Engineer: The target is a bacterial addiction module antidote protein, possibly just one domain of it: MKLKSMHESLDSDLQDPEYVALYLNDALHEGSLEEFYLALRNVIRANQGMSQVADSTELGRESLYKALLESGNPQFSTVSKIVGALGLQISIEPVINAS

The starting binder is a 78-residue minibinder: MLPILLARYMRRFELVADDDESAEEALEEEAEELEDSDDSEVLEAVLEVLEVFEEEVKSPKTKALVQKLIADAKRKLQ

Structure prediction before any mutation:
Amino acid sequence: MKLKSMHESLDSDLQDPEYVALYLNDALHEGSLEEFYLALRNVIRANQGMSQVADSTELGRESLYKALLESGNPQFSTVSKIVGALGLQISIEPVINAS
Amino acid sequence: MLPILLARYMRRFELVADDDESAEEALEEEAEELEDSDDSEVLEAVLEVLEVFEEEVKSPKTKALVQKLIADAKRKLQ
């Protein structure tokens, strides 16, 4: 499989809110915080043609993307706004079964 | 849809592509995780991404590490 085709498949799937939720939760639970911020950036980038993200946050798409890069450690309020703009919400779940 | 495991390792290797020193450190960490993994779905996902990443890697040292990880994953899948 070529890398371009793999990335094209990912970008298409990141248009799907259910997939985005799985993707972001996987990064948050199985990866580092840096990996989670990369995952958020990838979702924002994949939704470049969707005005819904920009309209929902009162922030431009570029501003949201830069917040994840520029601070290197964005405030939780920024993360929450980005997740909300994607049509998602952050939930706290007990760790019942690690495996 | 692209399997989440495949997307996970695409993301991880995207992080390591920024420079050669970071790439080597991250690949050594991933090698340790692969040694601990006994899930064939994880190994297959990692193998698929590693083979694609190998084509993009330019540093001979990093390429050798990627090739070693590929060989290790294939061995564990047997």

Where do they meet?

Analyst: The site is mostly helical, with hydrophobic target residues such as Leu3, Met6, Leu10, Tyr19, Tyr23 and Leu38 beside acidic Asp26, Glu30 and Glu35. The binder covers it with its opening loop, first helix and part of its third. Every structure and binding effect here is a computed prediction, not a measurement.

Engineer: What happens with isoleucine 4 to leucine and leucine 15 to valine, in the binder's first helix?

Analyst: The modelled interface is essentially unchanged, so the starting design remains the baseline. Leu4 keeps target Tyr19, Leu22 and Tyr23 but leaves Asp26, while Val15 still meets target Glu34, Glu35 and Leu38. Both mutations preserve hydrophobic character, although binder Arg11 loses its salt bridge to target Glu35.

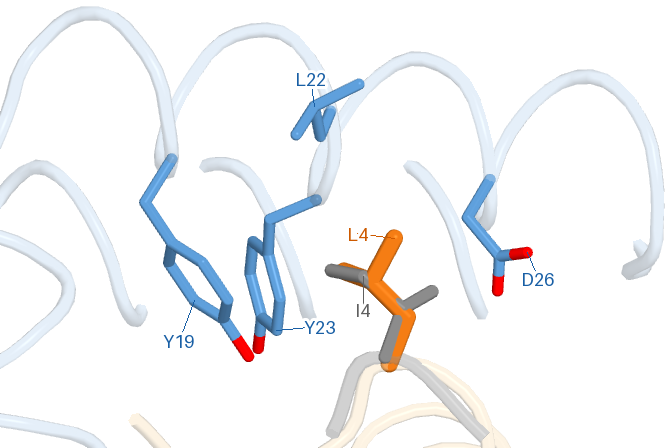
Isoleucine 4 to leucine by target Tyr19, Leu22, Tyr23 and Asp26, with the old side chain gray, the new one orange and target residues blue. Dashes in these pictures mark polar contacts in a single prediction; the text counts only contacts that most of the models share.

Engineer: And arginine 11 to histidine with leucine 15 to phenylalanine, in that helix?

Analyst: The pair is predicted to be tolerated, without displacing the baseline. His11 keeps target Leu38 and Ala39 but loses arginine's other contacts, including salt bridges to Asp26 and Glu35. Phe15 finds no lasting partner. Binder Phe53 picks up target Leu3, but the contacts hardly explain why so much loss costs so little.

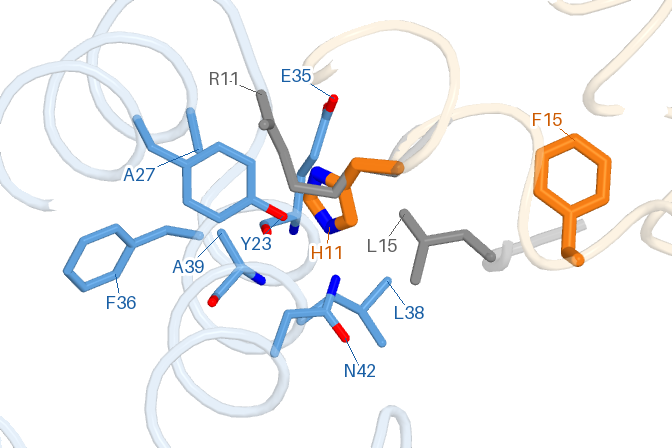
Arginine 11 to histidine and leucine 15 to phenylalanine, near target Tyr23, Glu35 and Leu38.

Engineer: What about alanine 7 to phenylalanine and methionine 10 to glutamate, a turn apart?

Analyst: Predicted affinity is lower. In the baseline, Ala7 lies against target Tyr23, and Met10 against target Met6, His7 and Leu10. This candidate cannot be placed reliably, so crowding by the ring and burial of a charge are only possible explanations.

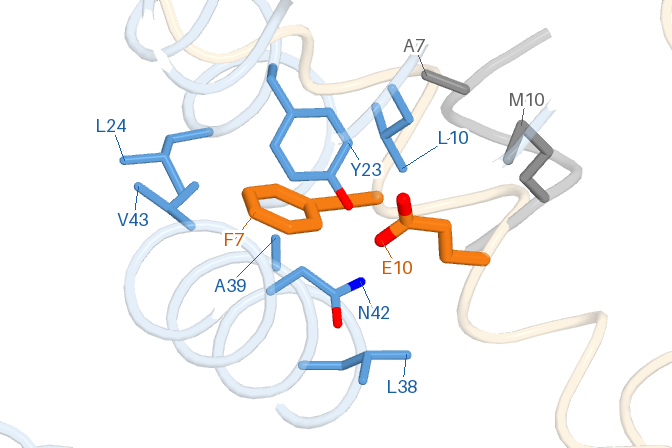
Alanine 7 to phenylalanine and methionine 10 to glutamate, overlaid on the earlier pose near target Leu10 and Tyr23.

Engineer: How about alanine 7 to valine with its neighbour, arginine 8 to isoleucine?

Analyst: That is a large predicted loss, with no trustworthy binding geometry. Isoleucine cannot reproduce Arg8's salt bridge to target Asp26, and valine adds bulk beside target Tyr23. Either could be responsible.

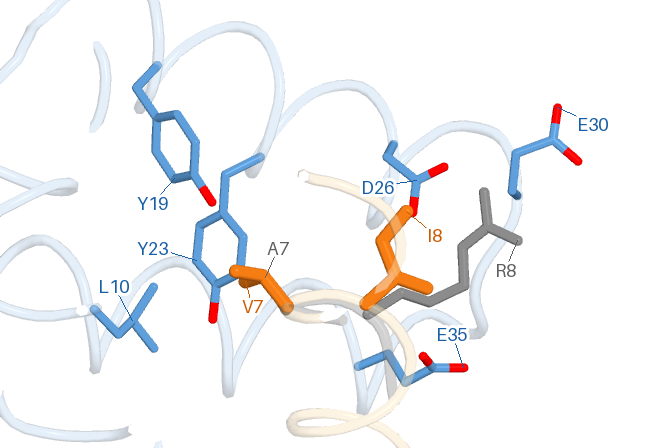
Alanine 7 to valine and arginine 8 to isoleucine, near target Tyr23, Asp26 and Glu30.

Engineer: And alanine 7 to arginine, arginine 8 to serine and leucine 15 to glutamate?

Analyst: The modelled interface deteriorates sharply, and the binder's position is uncertain. Position 7 grows, position 8 loses its charge, and an acid replaces the leucine beside target Glu34 and Glu35. All are plausible liabilities, but none is isolated.

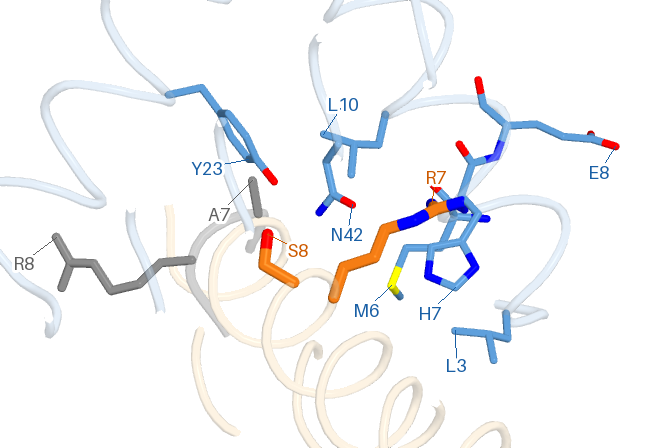
Alanine 7 to arginine and arginine 8 to serine, overlaid on the earlier pose near target Met6, Leu10 and Tyr23.

Engineer: What of alanine 26 to valine in the second helix, with glutamate 48 to valine and glutamate 56 to aspartate in the third?

Analyst: Predicted affinity holds level, and the baseline stays. Binder position 26 has no persistent contact either way. Val48 rests against target Met6 as glutamate did, suggesting that this contact needs no charge, while the shorter Asp56 only grazes target Leu3.

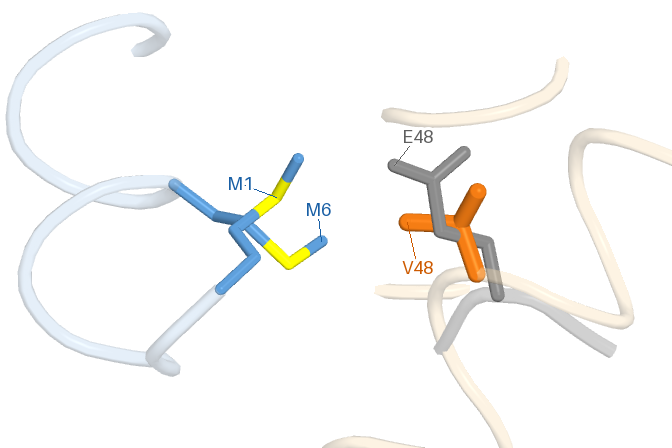
Glutamate 48 to valine, beside target Met1 and Met6.

Engineer: What does isoleucine 4 to leucine do alone?

Analyst: It is predicted to be neutral and is not adopted. Leucine again keeps target Tyr19, Leu22 and Tyr23 and gives up Asp26. This largely aromatic patch appears to accept either branching pattern.

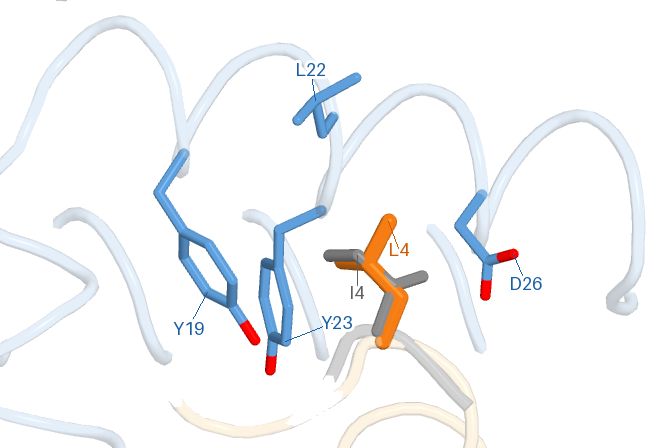
Isoleucine 4 to leucine, among target Tyr19, Leu22, Tyr23 and Asp26.

Engineer: And isoleucine 4 to leucine, methionine 10 to leucine and leucine 15 to valine together?

Analyst: The modelled interface improves greatly, and all three enter the baseline. The mutations at 4 and 15 were neutral as a pair, which points to Leu10, at least in their company. It meets target Met6, His7 and Leu10 just as methionine did, but a less flexible side chain may fit there at lower cost. Leu4 keeps its patch and Val15 disengages, while binder Leu2 gains target Met6 and binder Phe53 gains target Leu3.

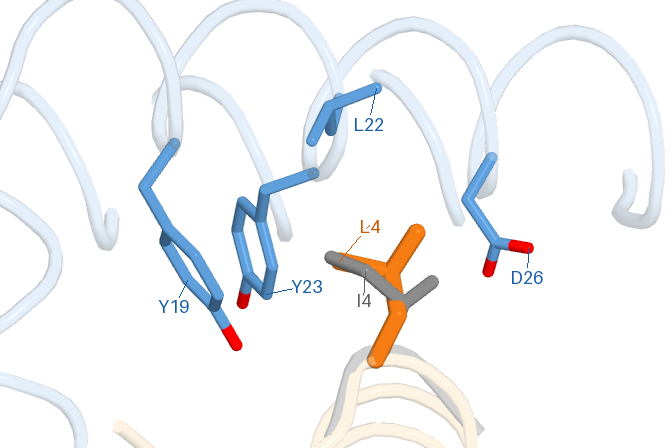
Isoleucine 4 to leucine, with target Tyr19, Leu22, Tyr23 and Asp26.

Engineer: From there, how does glutamate 48 to aspartate fare, in the third helix?

Analyst: It is predicted to be very damaging. Glu48 only brushes target Met1, and Asp48 only brushes Met6, though binder Leu2 loses its contact with Met6. Aspartate's poor helix propensity may matter, but these contacts do not account for the size of the effect.

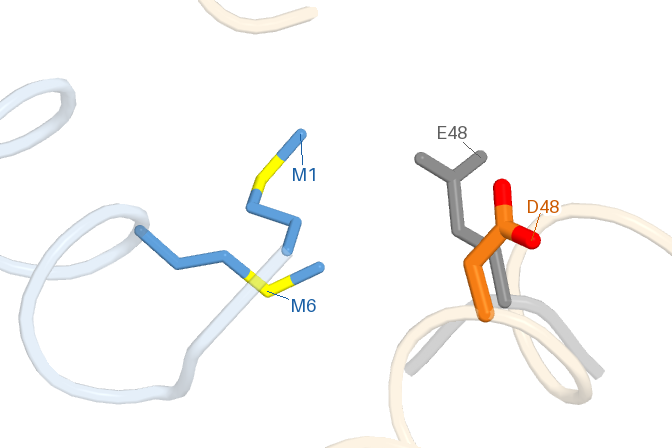
Glutamate 48 to aspartate, near target Met1 and Met6.

Engineer: And leucine 10 to arginine, back in the first helix?

Analyst: Predicted affinity is much lower. Arg10 keeps target Met6 but loses His7 and Leu10, and binder Arg11 loses its salt bridge to target Glu35. A charged group seems ill suited to this mostly hydrophobic patch.

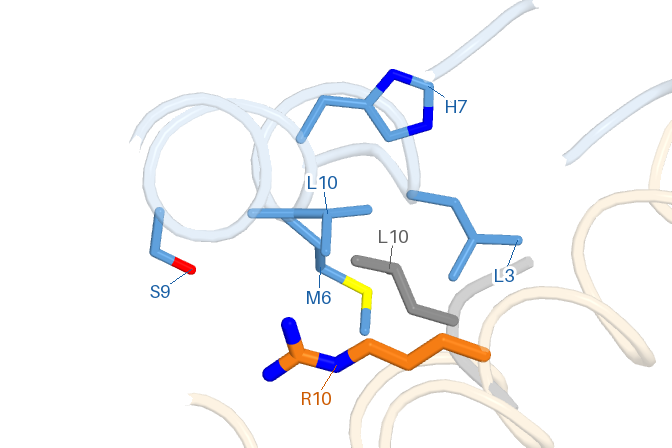
Leucine 10 to arginine, facing target Met6, His7 and Leu10.

Engineer: What about leucine 2 to lysine in the opening loop, with arginine 12 to aspartate in the first helix?

Analyst: A large predicted loss follows, with no dependable placement. Leu2 had nestled against target Met6 and Leu10, its backbone hydrogen-bonding to Asp13 and Tyr19. Arg12 had bonded to target Glu35 and the backbone of Glu30. Charge on the hydrophobic patch or an acid facing acids could each explain it.

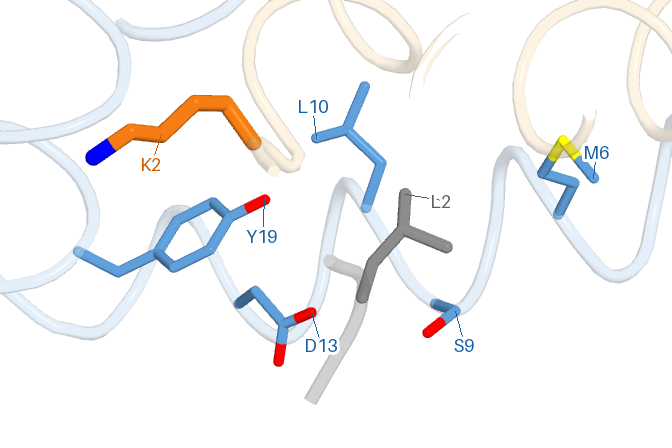
Leucine 2 to lysine, overlaid on the earlier pose near target Met6, Leu10, Asp13 and Tyr19.

Engineer: And methionine 1 to leucine at the tip, with arginine 12 to methionine and phenylalanine 53 to tyrosine?

Analyst: The modelled interface deteriorates badly. Leu1 loses target Asp13 and Tyr19, and Tyr53, in the third helix, loses target Leu3. Met12 still touches target Glu35 but forms neither of arginine's polar bonds. Binder Leu2 and Leu10 also shed contacts, and new packing by Val15 apparently cannot compensate. No single mutation can be blamed.

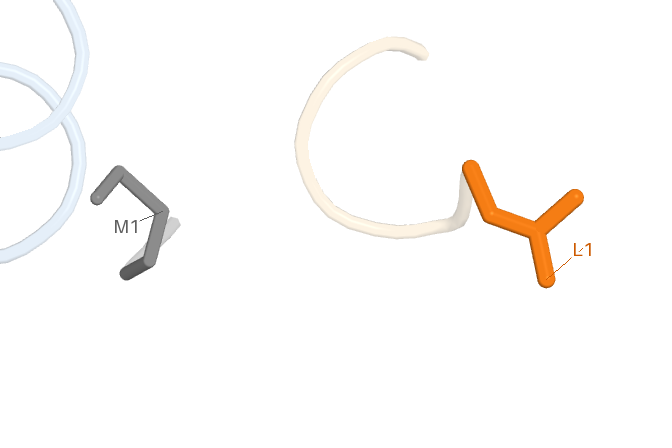
Methionine 1 to leucine, with the old binder overlaid on the new pose and no target residue close enough to draw.

Engineer: What does arginine 12 to glutamate do by itself?

Analyst: This is predicted to be strongly damaging. The hydrogen bond to the target's Glu30 backbone disappears, and the salt bridge to Glu35 gives way to two negative charges close together. Binder Leu2 and Leu10 lose some packing too, so repulsion may disturb the wider fit.

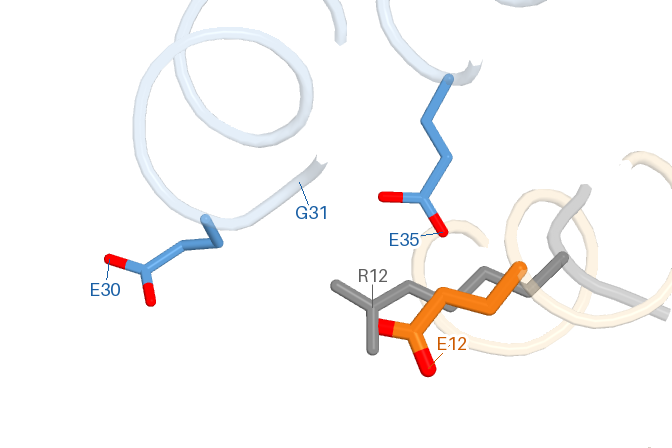
Arginine 12 to glutamate, near target Glu30, Gly31 and Glu35.

Engineer: And next door, arginine 11 to valine?

Analyst: The predicted loss is large, and no reliable arrangement emerges. Arg11 bridges target Asp26 and Glu35 while lying along Ala27, Leu38 and Ala39. Histidine was tolerated without those salt bridges in an earlier pair, so charge may not be everything. Valine may be too short or too poor a helix former.

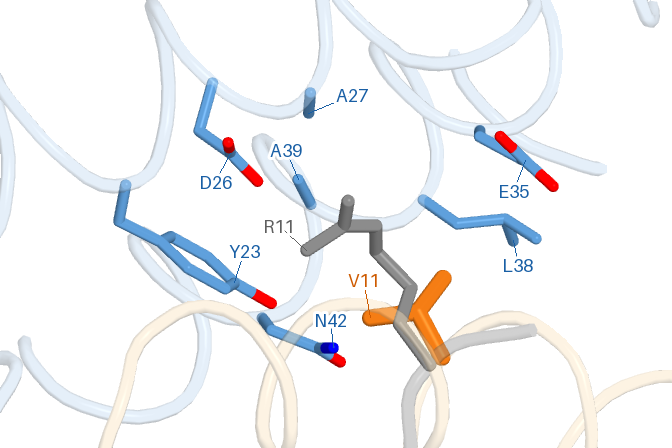
Arginine 11 to valine, near target Asp26, Glu35, Leu38 and Ala39.

Engineer: How about methionine 1 to serine, in the opening loop?

Analyst: It is predicted to be advantageous and joins the baseline. Ser1 keeps target Tyr19 and gives up Asp13. A small polar residue may suit a chain end near acidic groups, though no new contact explains the gain.

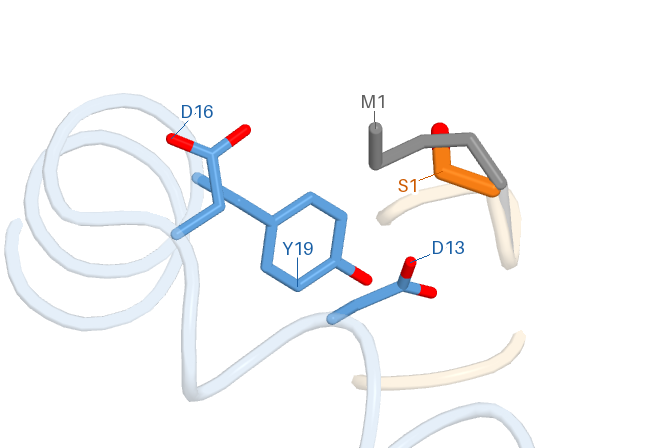
Methionine 1 to serine, beside target Asp13, Asp16 and Tyr19.

Engineer: And phenylalanine 53 to isoleucine with glutamate 56 to aspartate, in the third helix?

Analyst: Predicted affinity is higher, so both are carried forward. Ile53 makes lighter contact with target Leu3 than the ring did, while Asp56 keeps touching that residue. The contacts leave the benefit unexplained, and neither mutation earns separate credit.

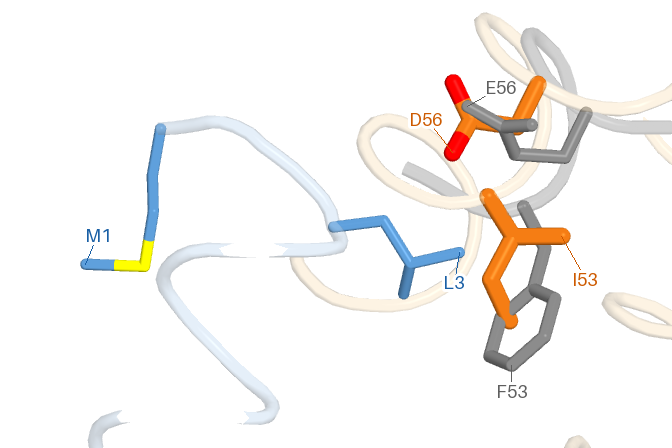
Phenylalanine 53 to isoleucine and glutamate 56 to aspartate, near target Met1 and Leu3.

Engineer: What about leucine 10 to alanine, arginine 12 to lysine and aspartate 56 to histidine?

Analyst: Together they bring a steep predicted loss and an uncertain binding mode. Alanine offers little to fill the space against target Met6, His7 and Leu10. Lysine keeps the charge but may miss arginine's bond to the target's Glu30 backbone, and histidine alters the contact with target Leu3. Their effects cannot be separated.

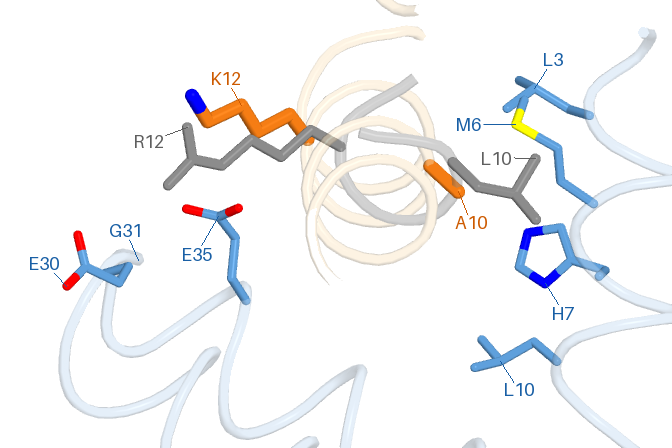
Leucine 10 to alanine and arginine 12 to lysine, near target Met6, Leu10, Glu30 and Glu35.

Engineer: And isoleucine 53 to proline with glutamate 55 to phenylalanine, in the third helix?

Analyst: The modelled interface deteriorates severely. Their faint contacts with target Leu3 and Lys2 vanish, binder Asp56 loses target Leu3, and binder Leu2 loses target Met6. Proline could be disrupting the helix, though phenylalanine may contribute.

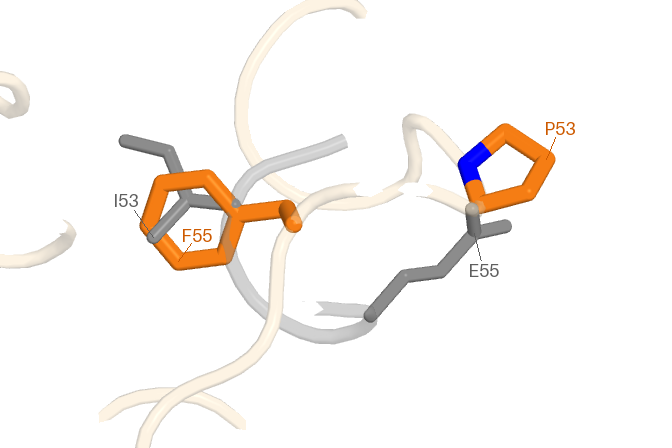
Isoleucine 53 to proline and glutamate 55 to phenylalanine, with the old binder overlaid on the new pose and no target residue close enough to draw.

Engineer: Which design is best overall?

Analyst: The baseline carrying Ser1, Leu4, Leu10, Val15, Ile53 and Asp56. Its modelled interface is confident and far better than the starting one. Its sequence is: SLPLLLARYLRRFEVVADDDESAEEALEEEAEELEDSDDSEVLEAVLEVLEVIEEDVKSPKTKALVQKLIADAKRKLQ

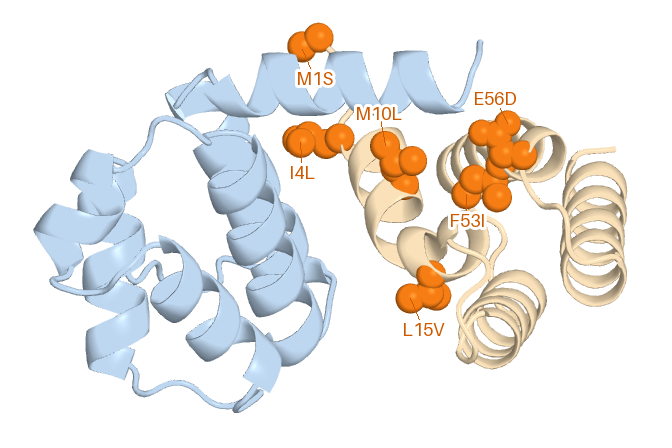
The final complex, with the target pale blue, the binder pale orange and side chains that differ from the start as orange spheres.

Engineer: So what does this target want from a binder?

Analyst: The predictions favor hydrophobic packing beside positive charge. Binder Leu2 and Leu10 cover target Met6 and Leu10, and leucine or isoleucine at 4 suits target Tyr19, Leu22 and Tyr23. Binder arginines at 8, 11 and 12 complement target Asp26, Glu30 and Glu35, while binder Glu14 pairs with target Arg45. Serine is favored at 1, and binder Val52 and Asp56 cover target Leu3 from the third helix.

The predictions argue against arginine at binder position 10, valine at 11, an acid at 12 and aspartate at 48. Enlarging Ala7, removing Arg8, charging position 2 and putting proline at 53 also look risky, though those appear only in combinations.